A nanobody against histone deacetylase 6, substitution by substitution

The starting design is a nanobody of 112 residues that sits against a stretch of loops on a domain of human histone deacetylase 6. Every structure and binding effect described here is a computational prediction, and none has been measured in a laboratory.

The target sequence: GPTPLPWCPHLVAVCPIPAAGLDVTQPCGDCGTIQENWVCLSCYQVYCGRYINGHMLQHHGNSGHPLVLSYIDLSAWCYYCQAYVHHQALLDVKNIAHQNKFGEDMPHPH

The starting nanobody: EVQLVESGGGLVQAGGSLRLSCVASGITVGENPLAWYRQPPGNERDWVATIYEENTYYADSVKGRFTVSRDNAKNTLYLQMNSLEPEDTATYYCWDFWNEIWGQGTLVTVSS

The two are predicted to dock like this:
């Protein structure tokens, strides 16, 4: 995918990972689709992307939560910056999602 | 080719229980992600519950009251509905995510 920004001002809104971890097979909390879901990095609710039913975009509109993580490719998107973001603050959440999705840690987390 | 047939709907009093069945043919229910949806009268179809791999998932409105399960030997998906409320009145459909096919639905009416 495209090269992410190395930082974004909205990283301050990323909240601690739930003690239960992440479940990349969790369906969209609104429509139940299992396709192209994202997790919100502020509240950890799961919703589908804009090419399915757009419920994560709706969640952003209702909550103002800025950063979401794709369960397809583990990229992080900031709605305010309209850009992918990767930063050290996101390494733990990406590694936990990777472990859940593939059963192993990311080979070279960055 | 692939067919899903729901049954078990009916009229039930609030606080009651009902078990719905969805019998599949042309597929094996043990591997496919399967879901229950419902369509209240005059409204859009709402997600209720999903079974996928070894996990079950529920809409907030039914958590703690409904249980989705499957019986691979009978090729059947179930929805156990407890503590029913009038708001649960709807036609209930099963859905197969991989084949993208709906059943024909079974009507549940919950009276107060």
């Amino acid at each position: 995918g495209p090269t992410p920004l190395p930082w974004c001002p909205h990283l301050v809104a990323v909240c601690p990972i739930p003690a239960a971890g992440l479940d990349v097979t969790q369906p969209c909390g609104d429509c139940g689709t299992i396709q192209e879901n994202w997790v919100c990095l502020s509240c950890y609710q799961v919703y589908c992307g804009r090419y399915i039913n757009g419920h994560m975009l709706q969640h952003h509109g209702n909550s103002g939560h800025p950063l979401v993580l794709s369960y397809i490719d583990l990229s992080a998107w900031c709605y305010y910056c309209q850009a992918y973001v990767h930063h050290q603050a996101l390494l733990d959440v990406k590694n936990i999602a990777h472990q859940n999705k593939f059963g192993e840690d990311m080979p070279h987390p960055h | 080719e692939v067919q899903l047939v729901e049954s078990g709907g009916g009229l039930v009093q609030a606080g009651g229980s009902l078990r719905l069945s969805c019998v599949a043919s042309g597929i094996t229910v043990g591997e496919n992600p399967l879901a229950w949806y419902r369509q209240p009268p005059g409204n859009e179809r709402d997600w209720v519950a999903t079974i996928y791999e070894e996990n079950t998932y529920y809409a907030d409105s039914v958590k703690g009251r409904f249980t989705v399960s499957r019986d691979n030997a009978k090729n059947t998906l179930y929805l156990q509905m407890n503590s029913l409320e009038p708001e649960d009145t709807a036609t209930y459909y099963c859905w197969d995510f991989w084949n993208e096919i709906w059943g024909q639905g079974t009507l549940v009416t919950v009276s107060s």

Numbering runs sequentially along each chain, not by an antibody scheme. The target's loops span D23 to Q35. From the binder's CDR2, Y57 hydrogen bonds to target D23 and T25 and lies against D23, Q26 and P27, while T50 touches P27 and Y52 rests on T25 and I34. Binder P33 in CDR1 and F97 in CDR3 also meet target I34. In the framework, W47 covers target P27, G29, C31 and G32, and Y37 hydrogen bonds to the backbone of C31. This design is the running best until a mutant beats it.

Is Y57L worth making in the binder? Probably not, as binding is predicted to fall sharply. The mutant has no reliable docked position. Leucine keeps some of tyrosine's greasy character, but it has neither a hydroxyl for target D23 and T25 nor a flat ring to lay against Q26 and P27, and either loss could matter.

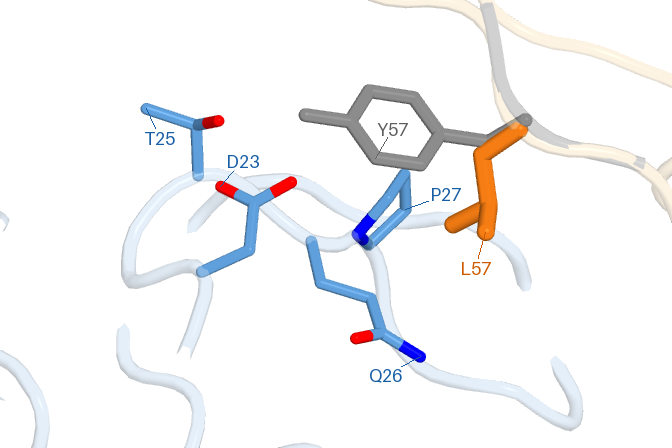
Y57L laid onto the earlier pose by target D23, T25, Q26 and P27, with the old side chain gray, the new one orange and the target's residues blue. Throughout, dashed lines are the polar contacts of just the one model drawn; the text follows the consensus of the predictions, so the two can differ.

What happens to binding in the F97G mutant? It likely drops a long way. Glycine removes the CDR3 ring that leans on target I34, and the binder no longer docks convincingly. Lost nonpolar contact and a floppier loop are both plausible causes.

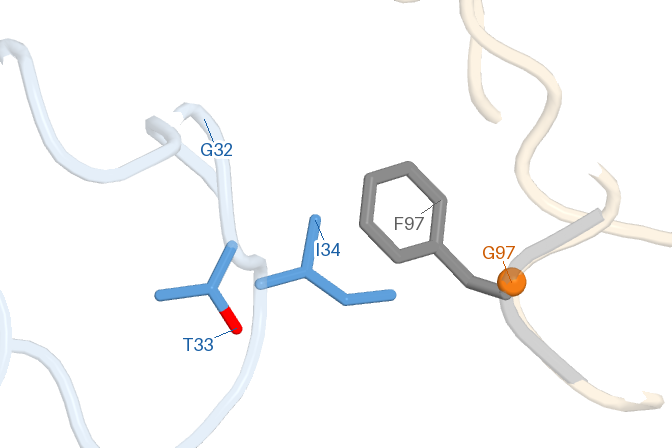
F97G overlaid on the earlier pose, beside target G32, T33 and I34.

What does Y52F mean for target engagement? Probably weaker engagement. Only a hydroxyl leaves this CDR2 residue, yet the ring now touches target T25 without reaching I34. The tyrosine makes no hydrogen bond to the target, so the cost may come from that lost reach.

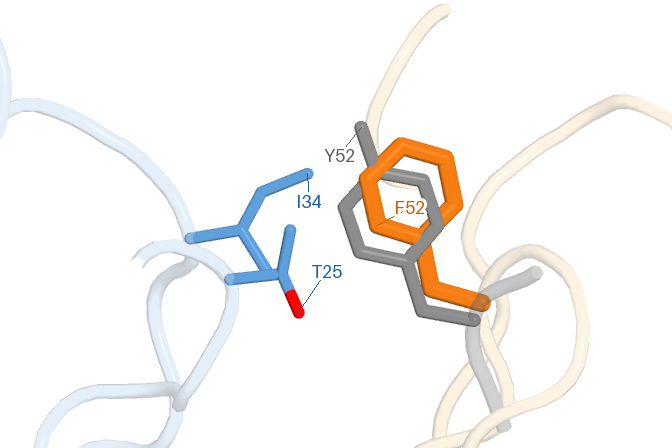
Y52F with target T25 and I34.

Where does P33I+Y57Q land relative to the running best? Far below it in predicted binding, with no settled pose. Isoleucine replaces the rigid CDR1 proline next to target I34, and glutamine replaces the ring spread over D23, Q26 and P27. Glutamine can hydrogen bond but offers little flat surface. With both changed at once, the blame cannot be divided.

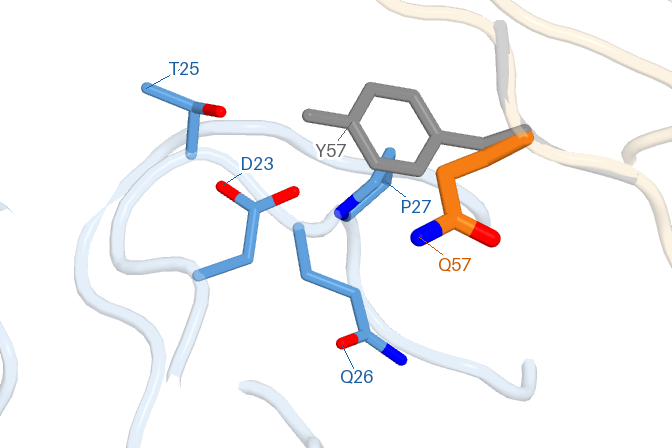
Y57Q placed on the earlier pose, near target D23, T25, Q26 and P27.

Does T50K favor binding or disfavor it? The prediction strongly disfavors it. The binder's short threonine fits against target P27, whereas the lysine mutant finds no dependable fit. A long, charged side chain probably has too little room here, and proline offers nothing to offset the charge.

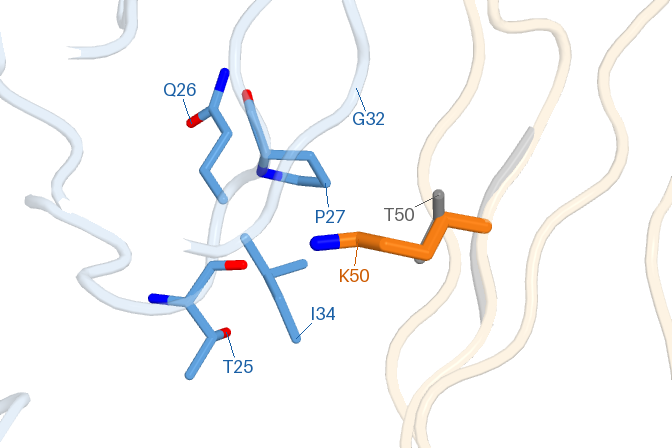
T50K laid onto the earlier pose among target T25, Q26, P27, G32 and I34.

Would F97W+W98E be worthwhile? Probably not, since a large loss of binding is expected. The binder's ring against target I34 grows, and its CDR3 neighbor W98, which has no lasting contact with the target, becomes an acid. How the mutant docks is uncertain. The bigger ring may fit poorly, or W98 may be supporting the loop from within.

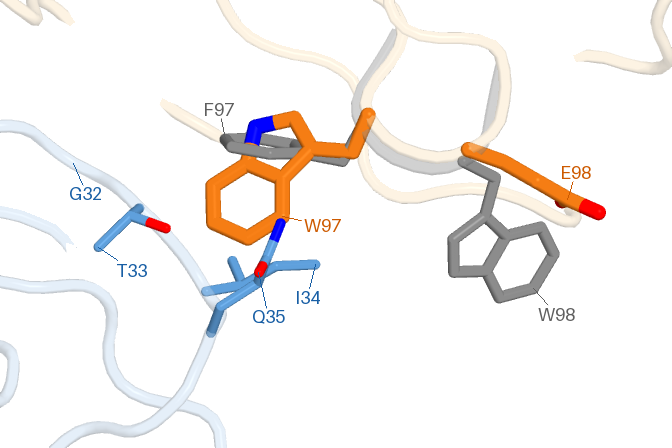
F97W+W98E overlaid on the earlier pose, with target G32, T33, I34 and Q35.

How does binding respond to P33L? It likely falls steeply, and no trustworthy complex emerges. Leucine might seem a natural partner for target I34, which the binder's proline touches. But proline is compact and restrains the backbone, so CDR1 may depend on that shape more than on added hydrophobic bulk.

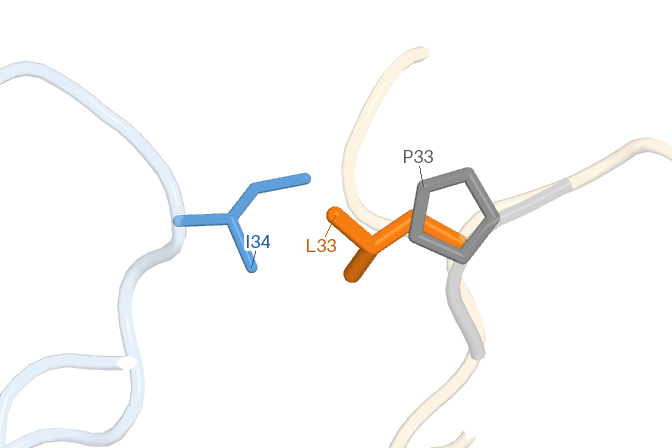
P33L placed on the earlier pose next to target I34.

What is the consequence of Y52A+F97Q for engagement? It is probably weaker. Binder A52 makes no consistent contact where the tyrosine met target T25 and I34, although Q97 still touches I34. Elsewhere, binder P33 loses I34, and Y57 loses its packing against D23 and its hydrogen bond to T25. Binder N55 gains a hydrogen bond to target D23. Removing both rings around I34 seems to shift the interface, and the new bond does not make up for it.

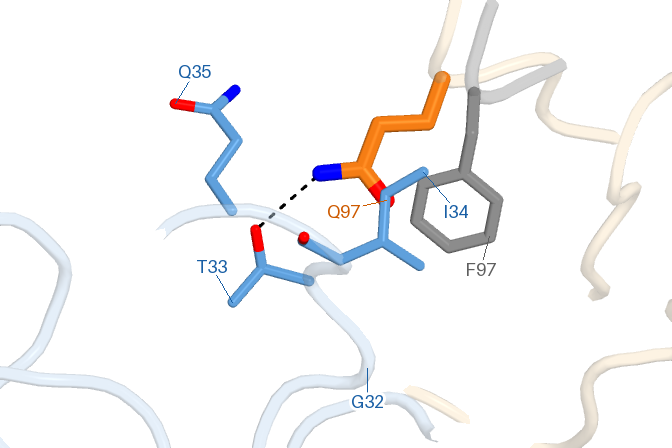
F97Q with target G32, T33, I34 and Q35, the old binder laid onto the new pose.

Where does Y57D+E100T stand against the running best? It is predicted to fall well below it, without a credible pose. Binder E100 has no regular contact with the target, while Y57 has many. Aspartate gives up the ring and brings negative charge toward target D23, making it the likelier culprit, though the pair does not prove that.

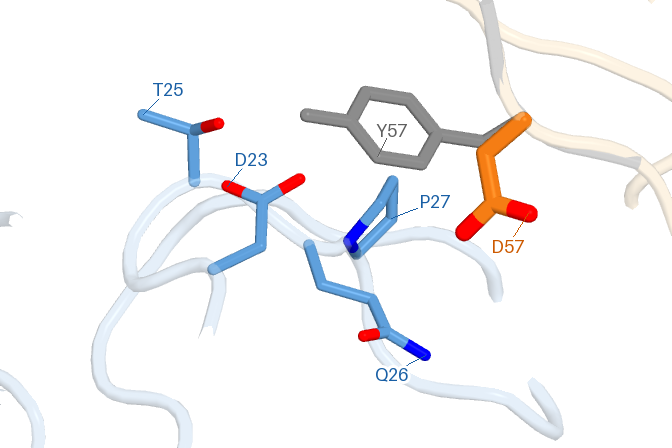
Y57D laid onto the earlier pose by target D23, T25, Q26 and P27.

Is binding favored or disfavored by F97Y? Favored, by the prediction. The binder's ring keeps its contact with target I34, now also lies against T33, and gains a hydrogen bond to the backbone of G32. Glycine leaves its backbone accessible, and the added hydroxyl appears to exploit that without disturbing the packing. F97Y is carried forward in the new running best.

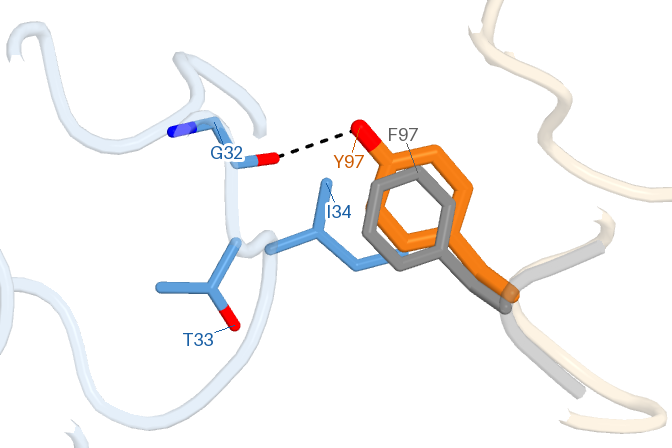
F97Y with target G32, T33 and I34.

Is Y97R worth adding to the binder? Probably not, because computed binding drops heavily. The tyrosine's hold on target G32, T33 and I34 gives way to an unresolved pose. Arginine can donate hydrogen bonds, but it is flexible and charged, which likely suits this uncharged patch poorly.

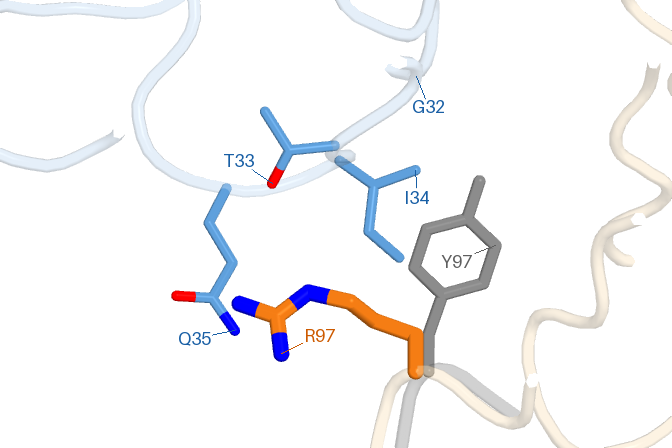
Y97R overlaid on the earlier pose, beside target G32, T33, I34 and Q35.

What happens to binding with E53D+Y97F? It likely goes down. Binder F97 lies against target G32, T33 and I34 but cannot make the backbone hydrogen bond. In CDR2, E53 only grazes target T25, and the shorter aspartate loses even that. The result agrees with the earlier advantage of tyrosine over phenylalanine, though E53D may contribute.

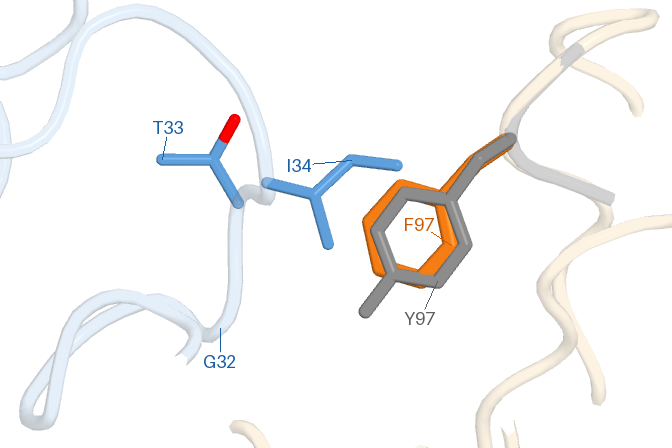
Y97F with target G32, T33 and I34.

How does Y52D+Y57F affect target engagement? Engagement is probably much weaker. Binder F57 still lies across target D23, T25, Q26 and P27, but the hydrogen bonds to D23 and T25 are gone. Binder D52 merely brushes T25 and leaves I34, and new packing between binder Y37 and target C31 does not compensate. The missing hydroxyl may matter, as may another acid near an already acidic loop.

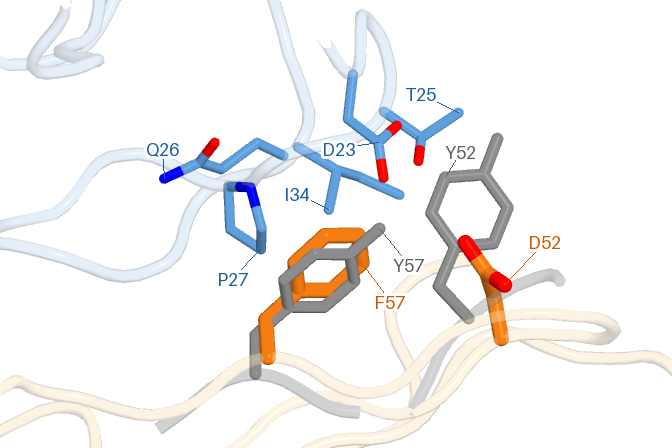
Y52D+Y57F with target D23, T25, Q26, P27 and I34.

Where does Y57F+Y97S fall relative to the running best? Far beneath it in the prediction, with no well-defined docking. Phenylalanine cannot make the binder's hydrogen bonds to target D23 and T25. Serine keeps a hydroxyl but is probably too short to reach G32 or cover T33 and I34. Both ends of the interface change, so neither substitution can be singled out.

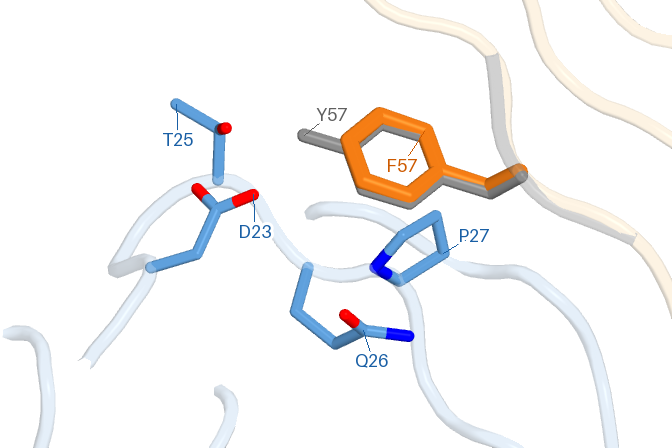
Y57F placed on the earlier pose, near target D23, T25, Q26 and P27.

Does Y57K help binding or hinder it? It is predicted to hinder it badly. Lysine could in principle pair with target D23, yet the mutant cannot be placed with any assurance. Opposite charge is apparently no substitute for a ring that covers Q26 and P27 while holding a hydroxyl near D23 and T25.

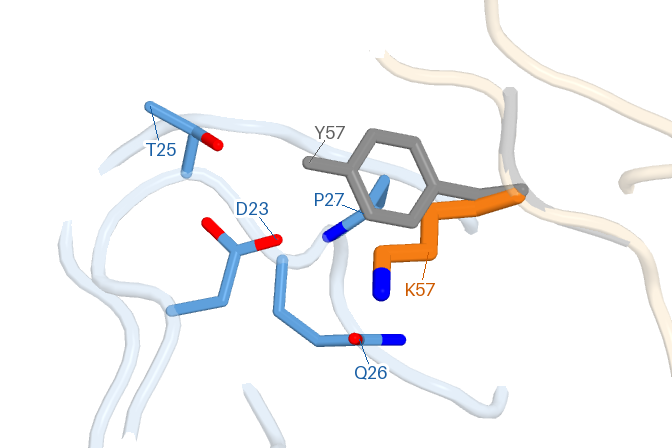
Y57K laid onto the earlier pose by target D23, T25, Q26 and P27.

Is Y52A+N55K worth trying? Probably, yes, as a gain in binding is predicted. Binder N55 only skims target D23 and T25, whereas K55 forms a salt bridge with D23, and Y57 stays in place. Alanine gives up the contacts of binder Y52 with T25 and I34. The salt bridge may outweigh that loss, or the smaller residue may let CDR2 settle differently, but neither substitution is tested alone. Both join F97Y in the running best.

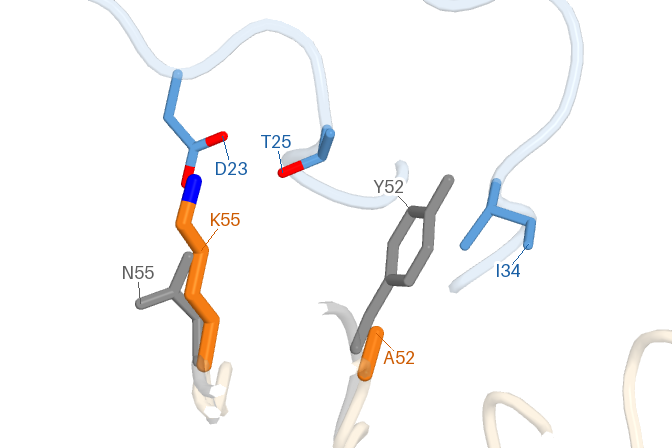
Y52A+N55K with target D23, T25 and I34.

What becomes of binding in the Y97W mutant? It likely declines. The binder's tryptophan still covers target T33 and I34, but the hydrogen bond to the G32 backbone disappears. Its ring nitrogen presumably cannot stand in for the hydroxyl at tyrosine's tip.

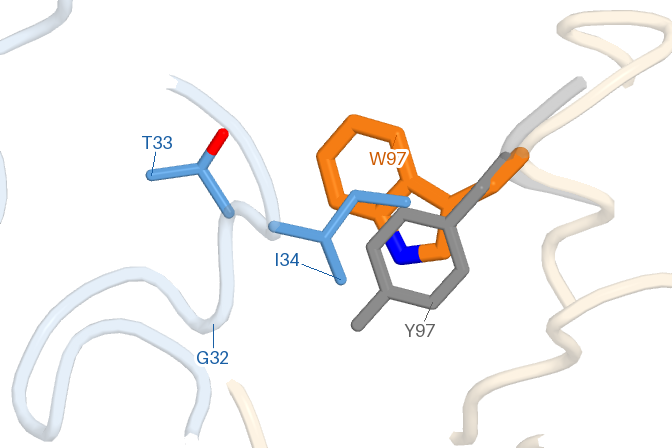
Y97W with target G32, T33 and I34.

What does Y97I do to target engagement? It probably weakens it greatly, and the pose is left in doubt. Isoleucine is nonpolar enough for target I34, but it is short and branched and has no polar group for G32. Hydrophobicity alone does not seem to satisfy this binder position.

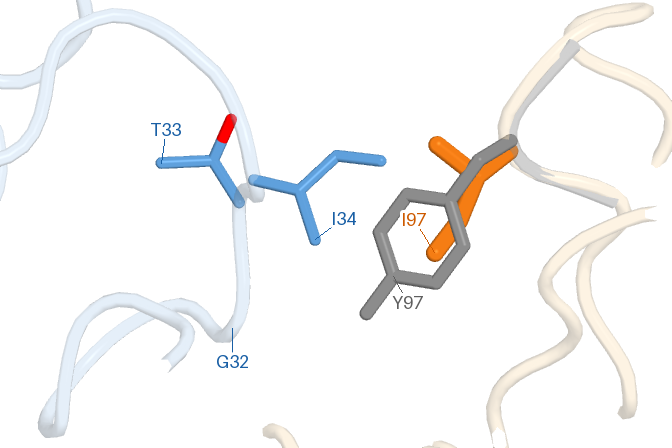
Y97I overlaid on the earlier pose, beside target G32, T33 and I34.

The best design overall carries Y52A+N55K+F97Y. It is predicted to bind far better than the start, with moderate confidence in the modelled interface.

Its sequence: EVQLVESGGGLVQAGGSLRLSCVASGITVGENPLAWYRQPPGNERDWVATIAEEKTYYADSVKGRFTVSRDNAKNTLYLQMNSLEPEDTATYYCWDYWNEIWGQGTLVTVSS

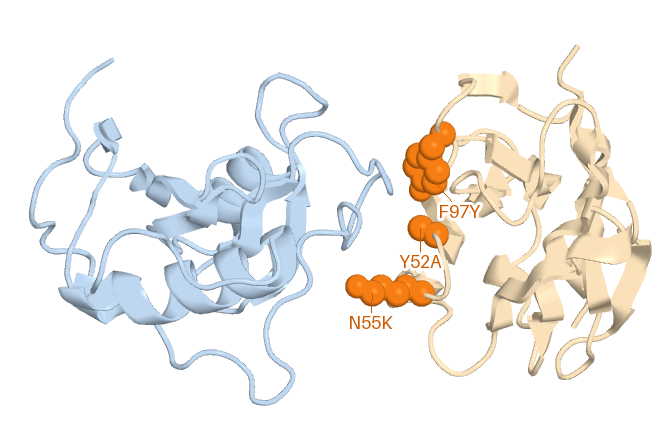
The whole final complex, with the target pale blue, the binder pale orange and the side chains that differ from the start as orange spheres.

For this target, the predictions favor a binder tyrosine at each end of the site, supplying both a flat surface and a well-placed hydroxyl. Y57 covers target Q26 and P27 and hydrogen bonds to D23 and T25, while Y97 covers T33 and I34 and bonds to the backbone of G32. They also favor lysine at binder position 55 to pair with target D23, at least alongside alanine at 52. Compact P33 and T50 are best kept against target I34 and P27. Framework Y37 and W47 hold the middle of the site around target C31, though no mutant tests them.

The predictions argue against aliphatic or charged replacements for either tyrosine, against leucine at binder position 33, and against lysine at 50. Positive charge appears useful only where it can reach target D23 without displacing a ring that the interface needs.